# Side-chain preferences of a nanobody against 5-hydroxyisourate hydrolase

The target is 5-hydroxyisourate hydrolase, an enzyme of urate breakdown, from Exophiala mesophila. The site is a stretch of strands and adjoining loops, where a hydrophobic patch lies beside two histidines and an arginine.

Target sequence: MASPITCHVLNTLSGTPAAGLNATLTLLSASDSNSVGQSPVSFTALTNEDGRVKDWTSTADKSLFDTLEQFATGERVPWSIKFEIGEWYDRQGVESFWPEVEVKFYVKKGERHYHVPVLVGPWTYTTYRGS

Starting nanobody (VHH, 122 residues): QVQLQESGGGLVQAGGSLRLSCAASGNTSSIIYMGWYRQAPGKEREFVASIILGIVTEYADSVKGRFTISRDNAKNTVYLQMNSLKPEDTAVYYCAVIQLDPDEDDDLSEYWGQGTQVTVSS

Modelled complex:
């Protein structure tokens, strides 16, 4: 089964995919008061050679699918993907204006897939809702 | 698929000018990024200039003030006007585009040209 949330990252400085980029997918609380003293539910990955994340690793016991199943049908829940592009560019000897890029978006239970494409660079980034 | 056709390279004396062109054709849709890169012998390919959404330009420090990138959106063509050329500008210049690719359900795809040689003699 394909992951319900995927992303694709291209690097404008090289004109090629951003491979080996650390990404963190985080469930954002609808109420921050409920997250006091607890780590957010999150998932991690490295982008592959095509600059894509197709599967996430849970930092907790629940899978991404099981986490999504706990919400009410039709409930719109905020999530983010944070890309560690500052450290990624640092490893290449490139100074980035951005320490990271975090894209926030809503996910509704019952939809099959969300795709987050991002065009990154040291001075600009662009994103849109993918298919 | 998208094909890129570069032109305008050649031999020029130091202090001279050249204008490079790169035309994108094929199954194009929303080209959001067009850029120029160069690779000198024995060196890695490096960024030269880019234009995002036909508006936002960026330049490598080594070319600022001498090179100008521009785009003709109607023709899906990007230009690189290179003035005050120096011998260290000698390289193969490559065009690249990034688009929301109709062949990939509007996901991002990158395409590269074959390159055009620029030689600046002292």
């Amino acid at each position: 089964m394909a992951s319900p949330i995927t992303c694709h990252v291209l690097n404008t400085l090289s004109g090629t995919p951003a491979a080996g980029l650390n990404a963190t997918l985080t469930l954002l609380s609808a109420s921050d008061s409920n997250s006091v003293g607890q780590s957010p539910v999150s998932f991690t990955a490295l982008t592959n050679e095509d600059g894509r994340v197709k599967d996430w690793t849970s930092t907790a016991d629940k899978s991404l699918f099981d986490t999504l199943e706990q919400f009410a049908t039709g409930e719109r829940v905020p999530w983010s993907i944070k890309f560690e592009i500052g450290e990624w560019y640092d490893r290449q000897g490139v100074e980035s204006f951005w320490p990271e890029v975090e894209v926030k978006f809503y996910v509704k239970k019952g939809e099959r897939h969300y795709h987050v494409p991002v065009l990154v660079g040291p001075w600009t980034y662009t994103t849109y809702r993918g298919s | 698929q998208v094909q890129l056709q570069e032109s305008g390279g050649g031999l020029v004396q130091a202090g001279g000018s050249l204008r490079l062109s790169c035309a994108a054709s094929g199954n194009t849709s929303s080209i959001i990024y067009m850029g120029w890169y160069r690779q000198a012998p024995g060196k890695e390919r490096e960024f030269v200039a880019s234009i995002i959404l036909g508006i936002v330009t960026e330049y490598a420090d080594s070319v600022k003030g001498r090179f100008t990138i521009s785009r003709d959106n109607a023709k899906n063509t990007v230009y690189l006007q290179m003035n005050s050329l120096k011998p260290e500008d000698t390289a193969v210049y490559y065009c690249a585009v990034i688009q929301l690719d109709p062949d990939e359900d509007d996901d991002l795809s990158e395409y590269w040209g074959q390159g055009t040689q620029v030689t600046v003699s002292s």

Residues are numbered sequentially along each chain, without an antibody numbering scheme. At the outset, the nanobody's CDR3 covers target L10, P117, L119 and Y128 and reaches the polar group of H8, R52 and H115. CDR1, CDR2 and the framework meet the target loops around T12 and W123.

Each trial makes one swap in the incumbent, the best design so far. All structures and binding effects described here are computed predictions, not experimental measurements.

## Trial 1: P102I

Nanobody P102, in CDR3, has no steady contact with the target. P102I is predicted to weaken binding, and the starting design remains the incumbent. Isoleucine makes no lasting contact either, so contacts do not explain the loss; proline may help shape the loop.

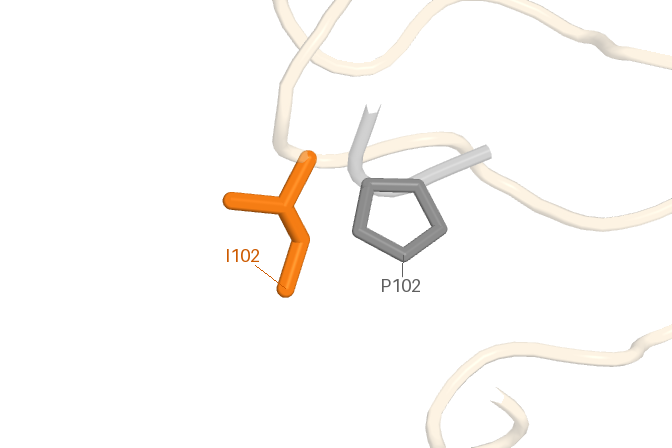
P102I, with no target residue near enough to draw; close-ups show the old side chain in gray, the new in orange and target residues in blue. The close-ups each come from a single predicted structure, whose polar contacts are dashed; a bond that most other predictions lack is treated as absent in the text.

## Trial 2: L100W

L100W enlarges a CDR3 residue that rests against target Y128. The variant's predicted affinity seems about the same as the incumbent's, and the swap is not kept. Tryptophan touches target Y128 and G130, and nanobody D105 gains a hydrogen bond to target H113, but nanobody D106 loses its backbone bond to Y128. These changes may cancel out.

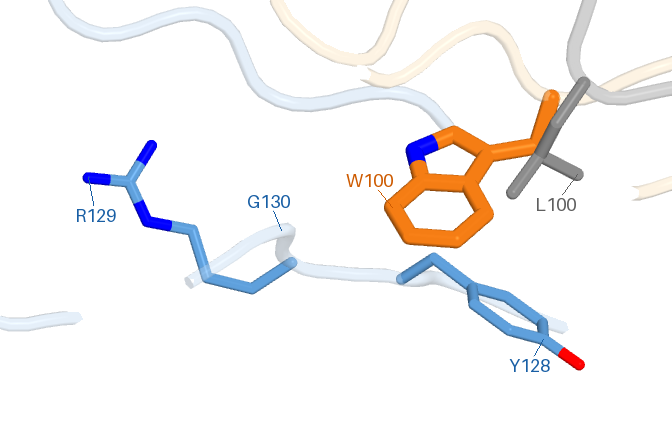
L100W beside target Y128, R129 and G130.

## Trial 3: E58Y

E58, in CDR2, lies against target W123. There is reason to expect that E58Y makes binding neither stronger nor weaker, so the incumbent stands. Tyrosine keeps that contact and also reaches target T124, but the added aromatic surface apparently brings little.

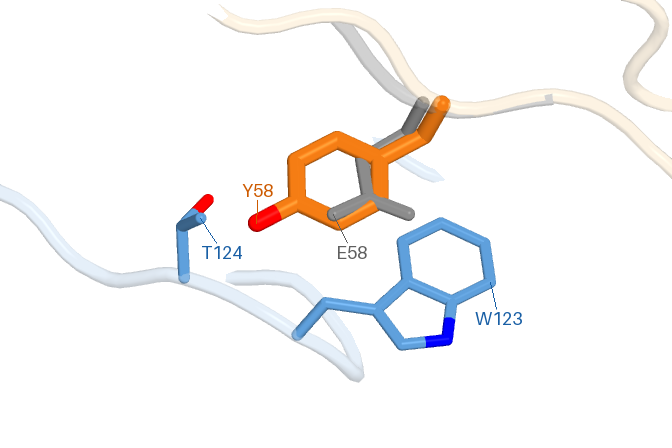
E58Y beside target W123 and T124.

## Trial 4: D106N

D106N neutralizes a CDR3 residue whose backbone hydrogen-bonds to target Y128. The swap is predicted to strengthen binding, and this variant becomes the incumbent. Asparagine keeps the bond, while nanobody D107 loses its packing against target H115. The contacts offer no clear explanation, though removing a charge may ease repulsion within this very acidic loop.

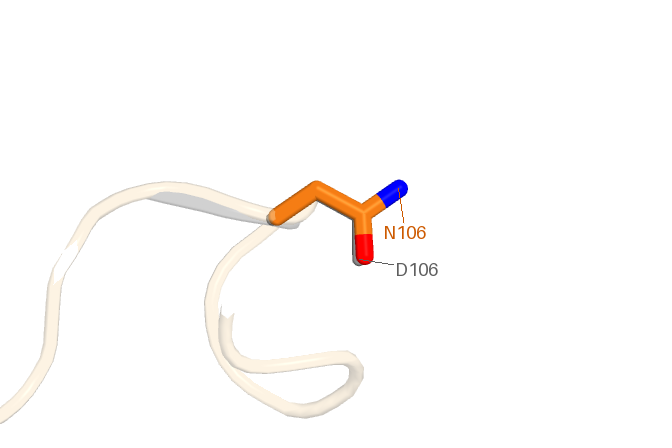
D106N, with no target residue close enough to be shown.

## Trial 5: L53D

L53D places a charge at a CDR2 position with no persistent target contact. Modelled affinity appears lower than the incumbent's, and the swap is dropped. Aspartate only grazes target Y128. Despite small contact gains elsewhere, nanobody I52 leaves target T124 and nanobody L108 loses its backbone bond to Y128, suggesting an indirect disturbance of the interface.

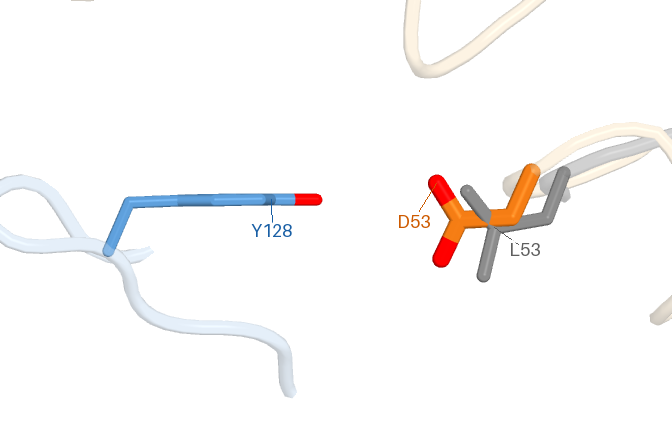
L53D near target Y128.

## Trial 6: E58I

E58I puts a branched hydrophobic residue in place of the CDR2 glutamate next to target W123. Binding is expected to be about as strong as before, and the incumbent is retained. Isoleucine still touches W123, although nanobody F47 no longer does. Together with E58Y, this suggests a position tolerant of quite different chemistries.

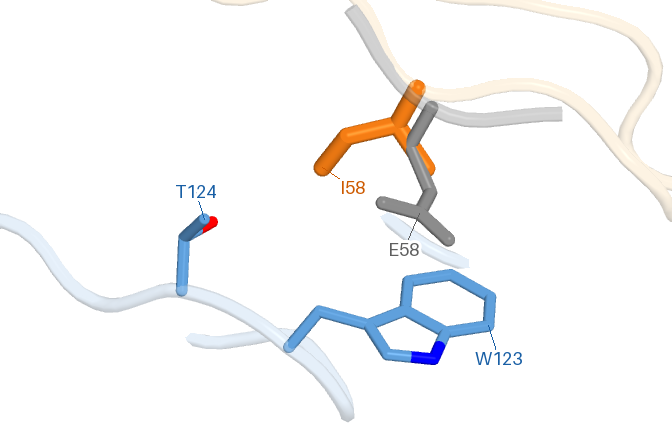
E58I beside target W123 and T124.

## Trial 7: D107Y

In CDR3, D107 hydrogen-bonds to target H8 and H115, sits against H8 and forms a salt bridge with target R52. D107Y is predicted to weaken binding greatly and is discarded. Tyrosine lies against all three residues but makes none of those polar bonds, and the backbone bonds from nanobody D105 and N106 also disappear. Packing seems a poor substitute for a small carboxylate here.

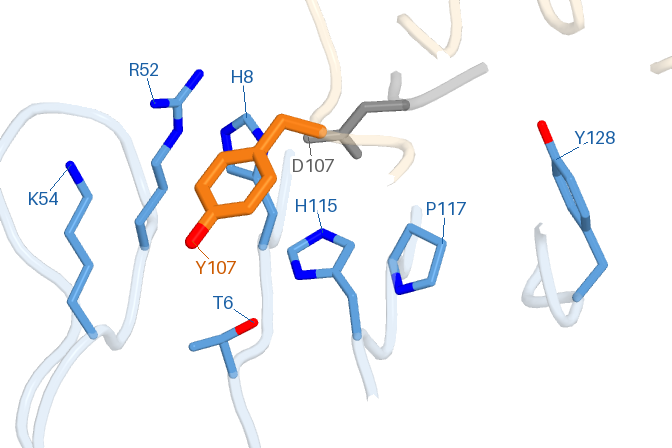
D107Y among target residues including H8, R52 and H115.

## Trial 8: L108S

L108S shortens a CDR3 residue that nestles among target L10, P117, V118, L119 and Y128, with its backbone bonded to Y128. Computed affinity seems far lower than the incumbent's, so leucine stays. Serine offers only a hydrogen bond to target H8. Being small and polar, it probably leaves the hydrophobic patch poorly covered.

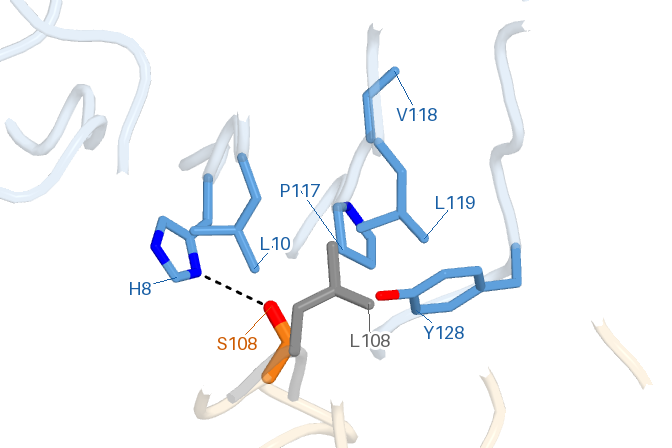
L108S with target H8, L10, P117, V118, L119 and Y128.

## Trial 9: I52N

I52, in CDR2, leans on target T124. There is reason to expect that I52N makes binding much weaker, and it is not carried forward. Asparagine hydrogen-bonds to target T126 instead, while CDR3 contacts rearrange and nanobody N106 loses its bond to target Y128. The new bond may not repay the lost packing and the cost of stripping water from an amide.

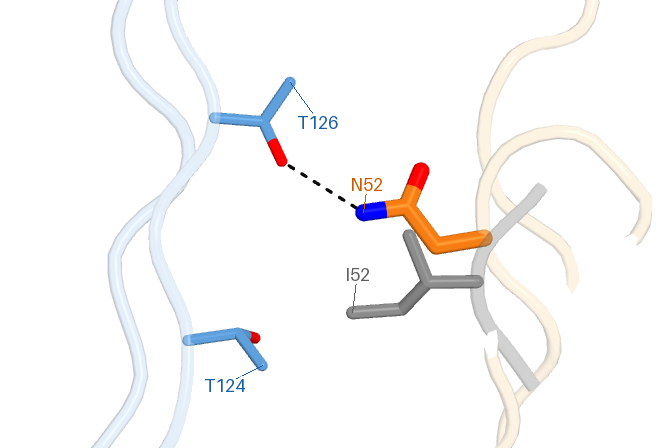
I52N beside target T124 and T126.

## Trial 10: D105P

D105, in CDR3, hydrogen-bonds through its backbone to target S131. D105P sharply weakens predicted binding, leaving the incumbent in place. Proline has no stable target contact, and nanobody I52, D107 and L108 lose packing against target T124, H8 and V118, respectively. With its constrained ring and no amide hydrogen, proline may distort the loop more than a few new neighboring contacts can offset.

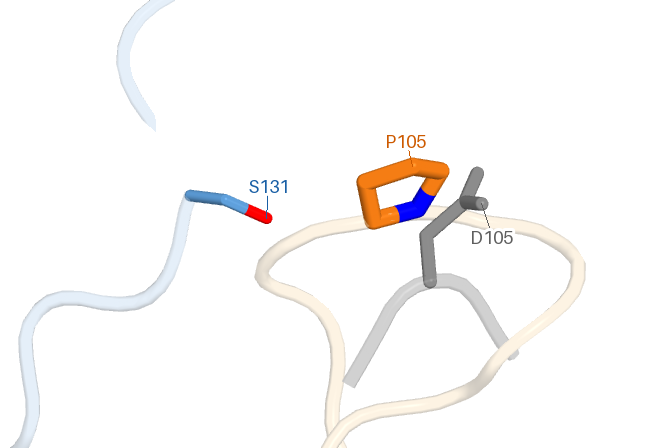
D105P near target S131.

## Trial 11: Y33G

Y33G removes a CDR1 side chain that contacts target T12 and L119 and hydrogen-bonds to the T12 backbone. The variant's predicted affinity appears far below the incumbent's, and it is set aside. Glycine keeps none of these contacts, and nanobody F47 and I52 lose touch with target W123 and T124, respectively. The ring probably fills space and supports the surrounding interface.

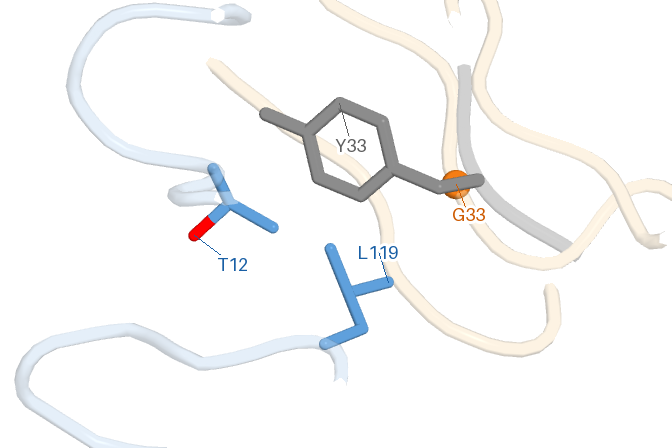
Y33G beside target T12 and L119.

## Trial 12: S109Y

S109, in CDR3, only brushes target L10. S109Y is expected to make binding much weaker, so serine is retained. Tyrosine finds no steady partner, and nanobody D105 and L108 lose their backbone bonds to the target, although the two residues between them gain packing. The bulky ring may force the loop into a less favorable position.

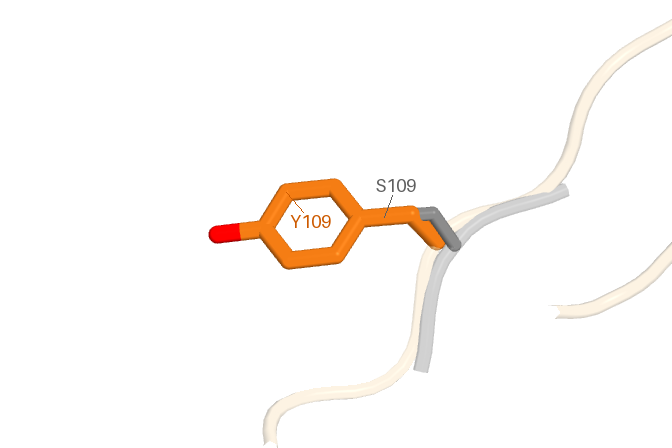
S109Y, with no target residue near enough to appear.

## Trial 13: D107H

D107H replaces the CDR3 aspartate that links target H8, R52 and H115. The swap is predicted to weaken binding severely and is dropped. Histidine touches and hydrogen-bonds to R52, but the salt bridge and the bonds to both target histidines vanish. As with tyrosine, a larger, mostly neutral ring seems unable to reproduce the carboxylate's network.

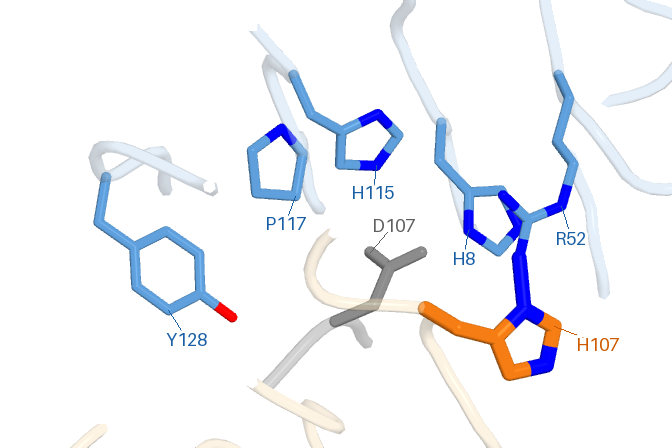
D107H with target H8, R52, H115, P117 and Y128.

## Trial 14: D105R

D105R reverses the charge of the CDR3 residue whose backbone bonds to target S131. Modelled affinity is seemingly much the same as the incumbent's, and aspartate stays. The S131 bond is lost, and arginine comes near the like charge of target R112, yet neither carries an evident net cost. The penalty for proline therefore more likely reflects backbone geometry than loss of the acid or that bond.

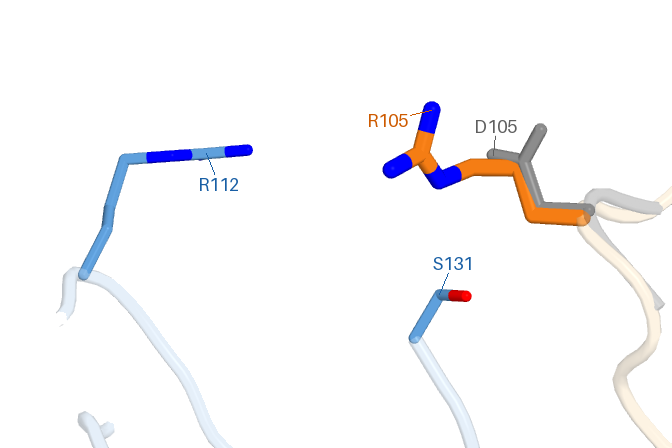
D105R near target R112 and S131.

## Trial 15: Y33F

Y33F removes the hydroxyl from the CDR1 tyrosine that touches target T12 and L119 and bonds to the T12 backbone. There is reason to expect that this makes binding stronger, and the variant becomes the incumbent. Phenylalanine retains only the packing against T12, so contacts alone do not explain the gain. Read alongside Y33G, the result suggests that the ring matters, while burying the hydroxyl may cost more than its bond returns.

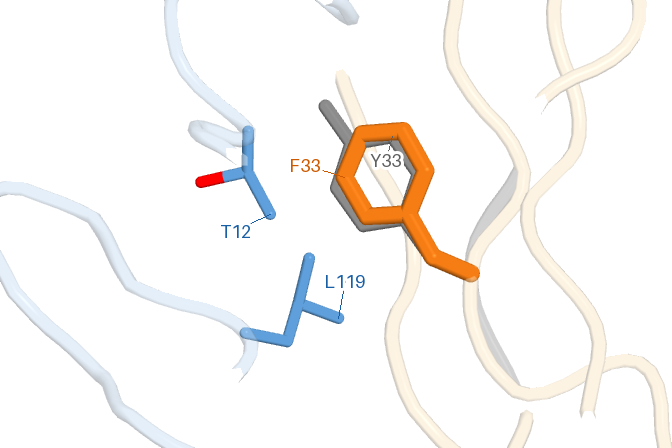
Y33F beside target T12 and L119.

## The final design

The best design carries D106N and Y33F. It is predicted to bind far better than the starting nanobody, and its interface is modelled with confidence.

Final sequence: QVQLQESGGGLVQAGGSLRLSCAASGNTSSIIFMGWYRQAPGKEREFVASIILGIVTEYADSVKGRFTISRDNAKNTVYLQMNSLKPEDTAVYYCAVIQLDPDEDNDLSEYWGQGTQVTVSS

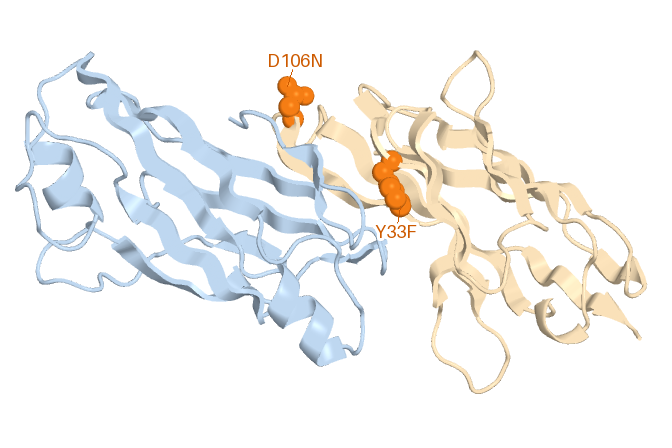
The final complex, with the target in pale blue, the nanobody in pale orange and the side chains changed by Y33F and D106N as orange spheres.

## What the target wants from a binder

The predictions favor two adjacent CDR3 anchors: a small acid at position 107 to engage target H8, R52 and H115, and a hydrophobic residue such as leucine at 108 to cover target L10, P117, V118, L119 and Y128. They also favor an aromatic ring without a hydroxyl at nanobody position 33, against target T12; a nonpolar side chain at 52, against target T124; and a neutral amide over an acid at 106. Nanobody I32, Y37, F47, I98 and W112 also contact the target, but their preferences are untested.

Nanobody position 58 tolerates tyrosine or isoleucine, 100 tryptophan and 105 arginine, all without predicted gain. The predictions disfavor rings at 107, small polar replacements at 52 or 108, and glycine at 33. They also disfavor P102I, L53D, D105P and S109Y, which suggests that side chains making little contact with the target can still matter through the shape of their loops.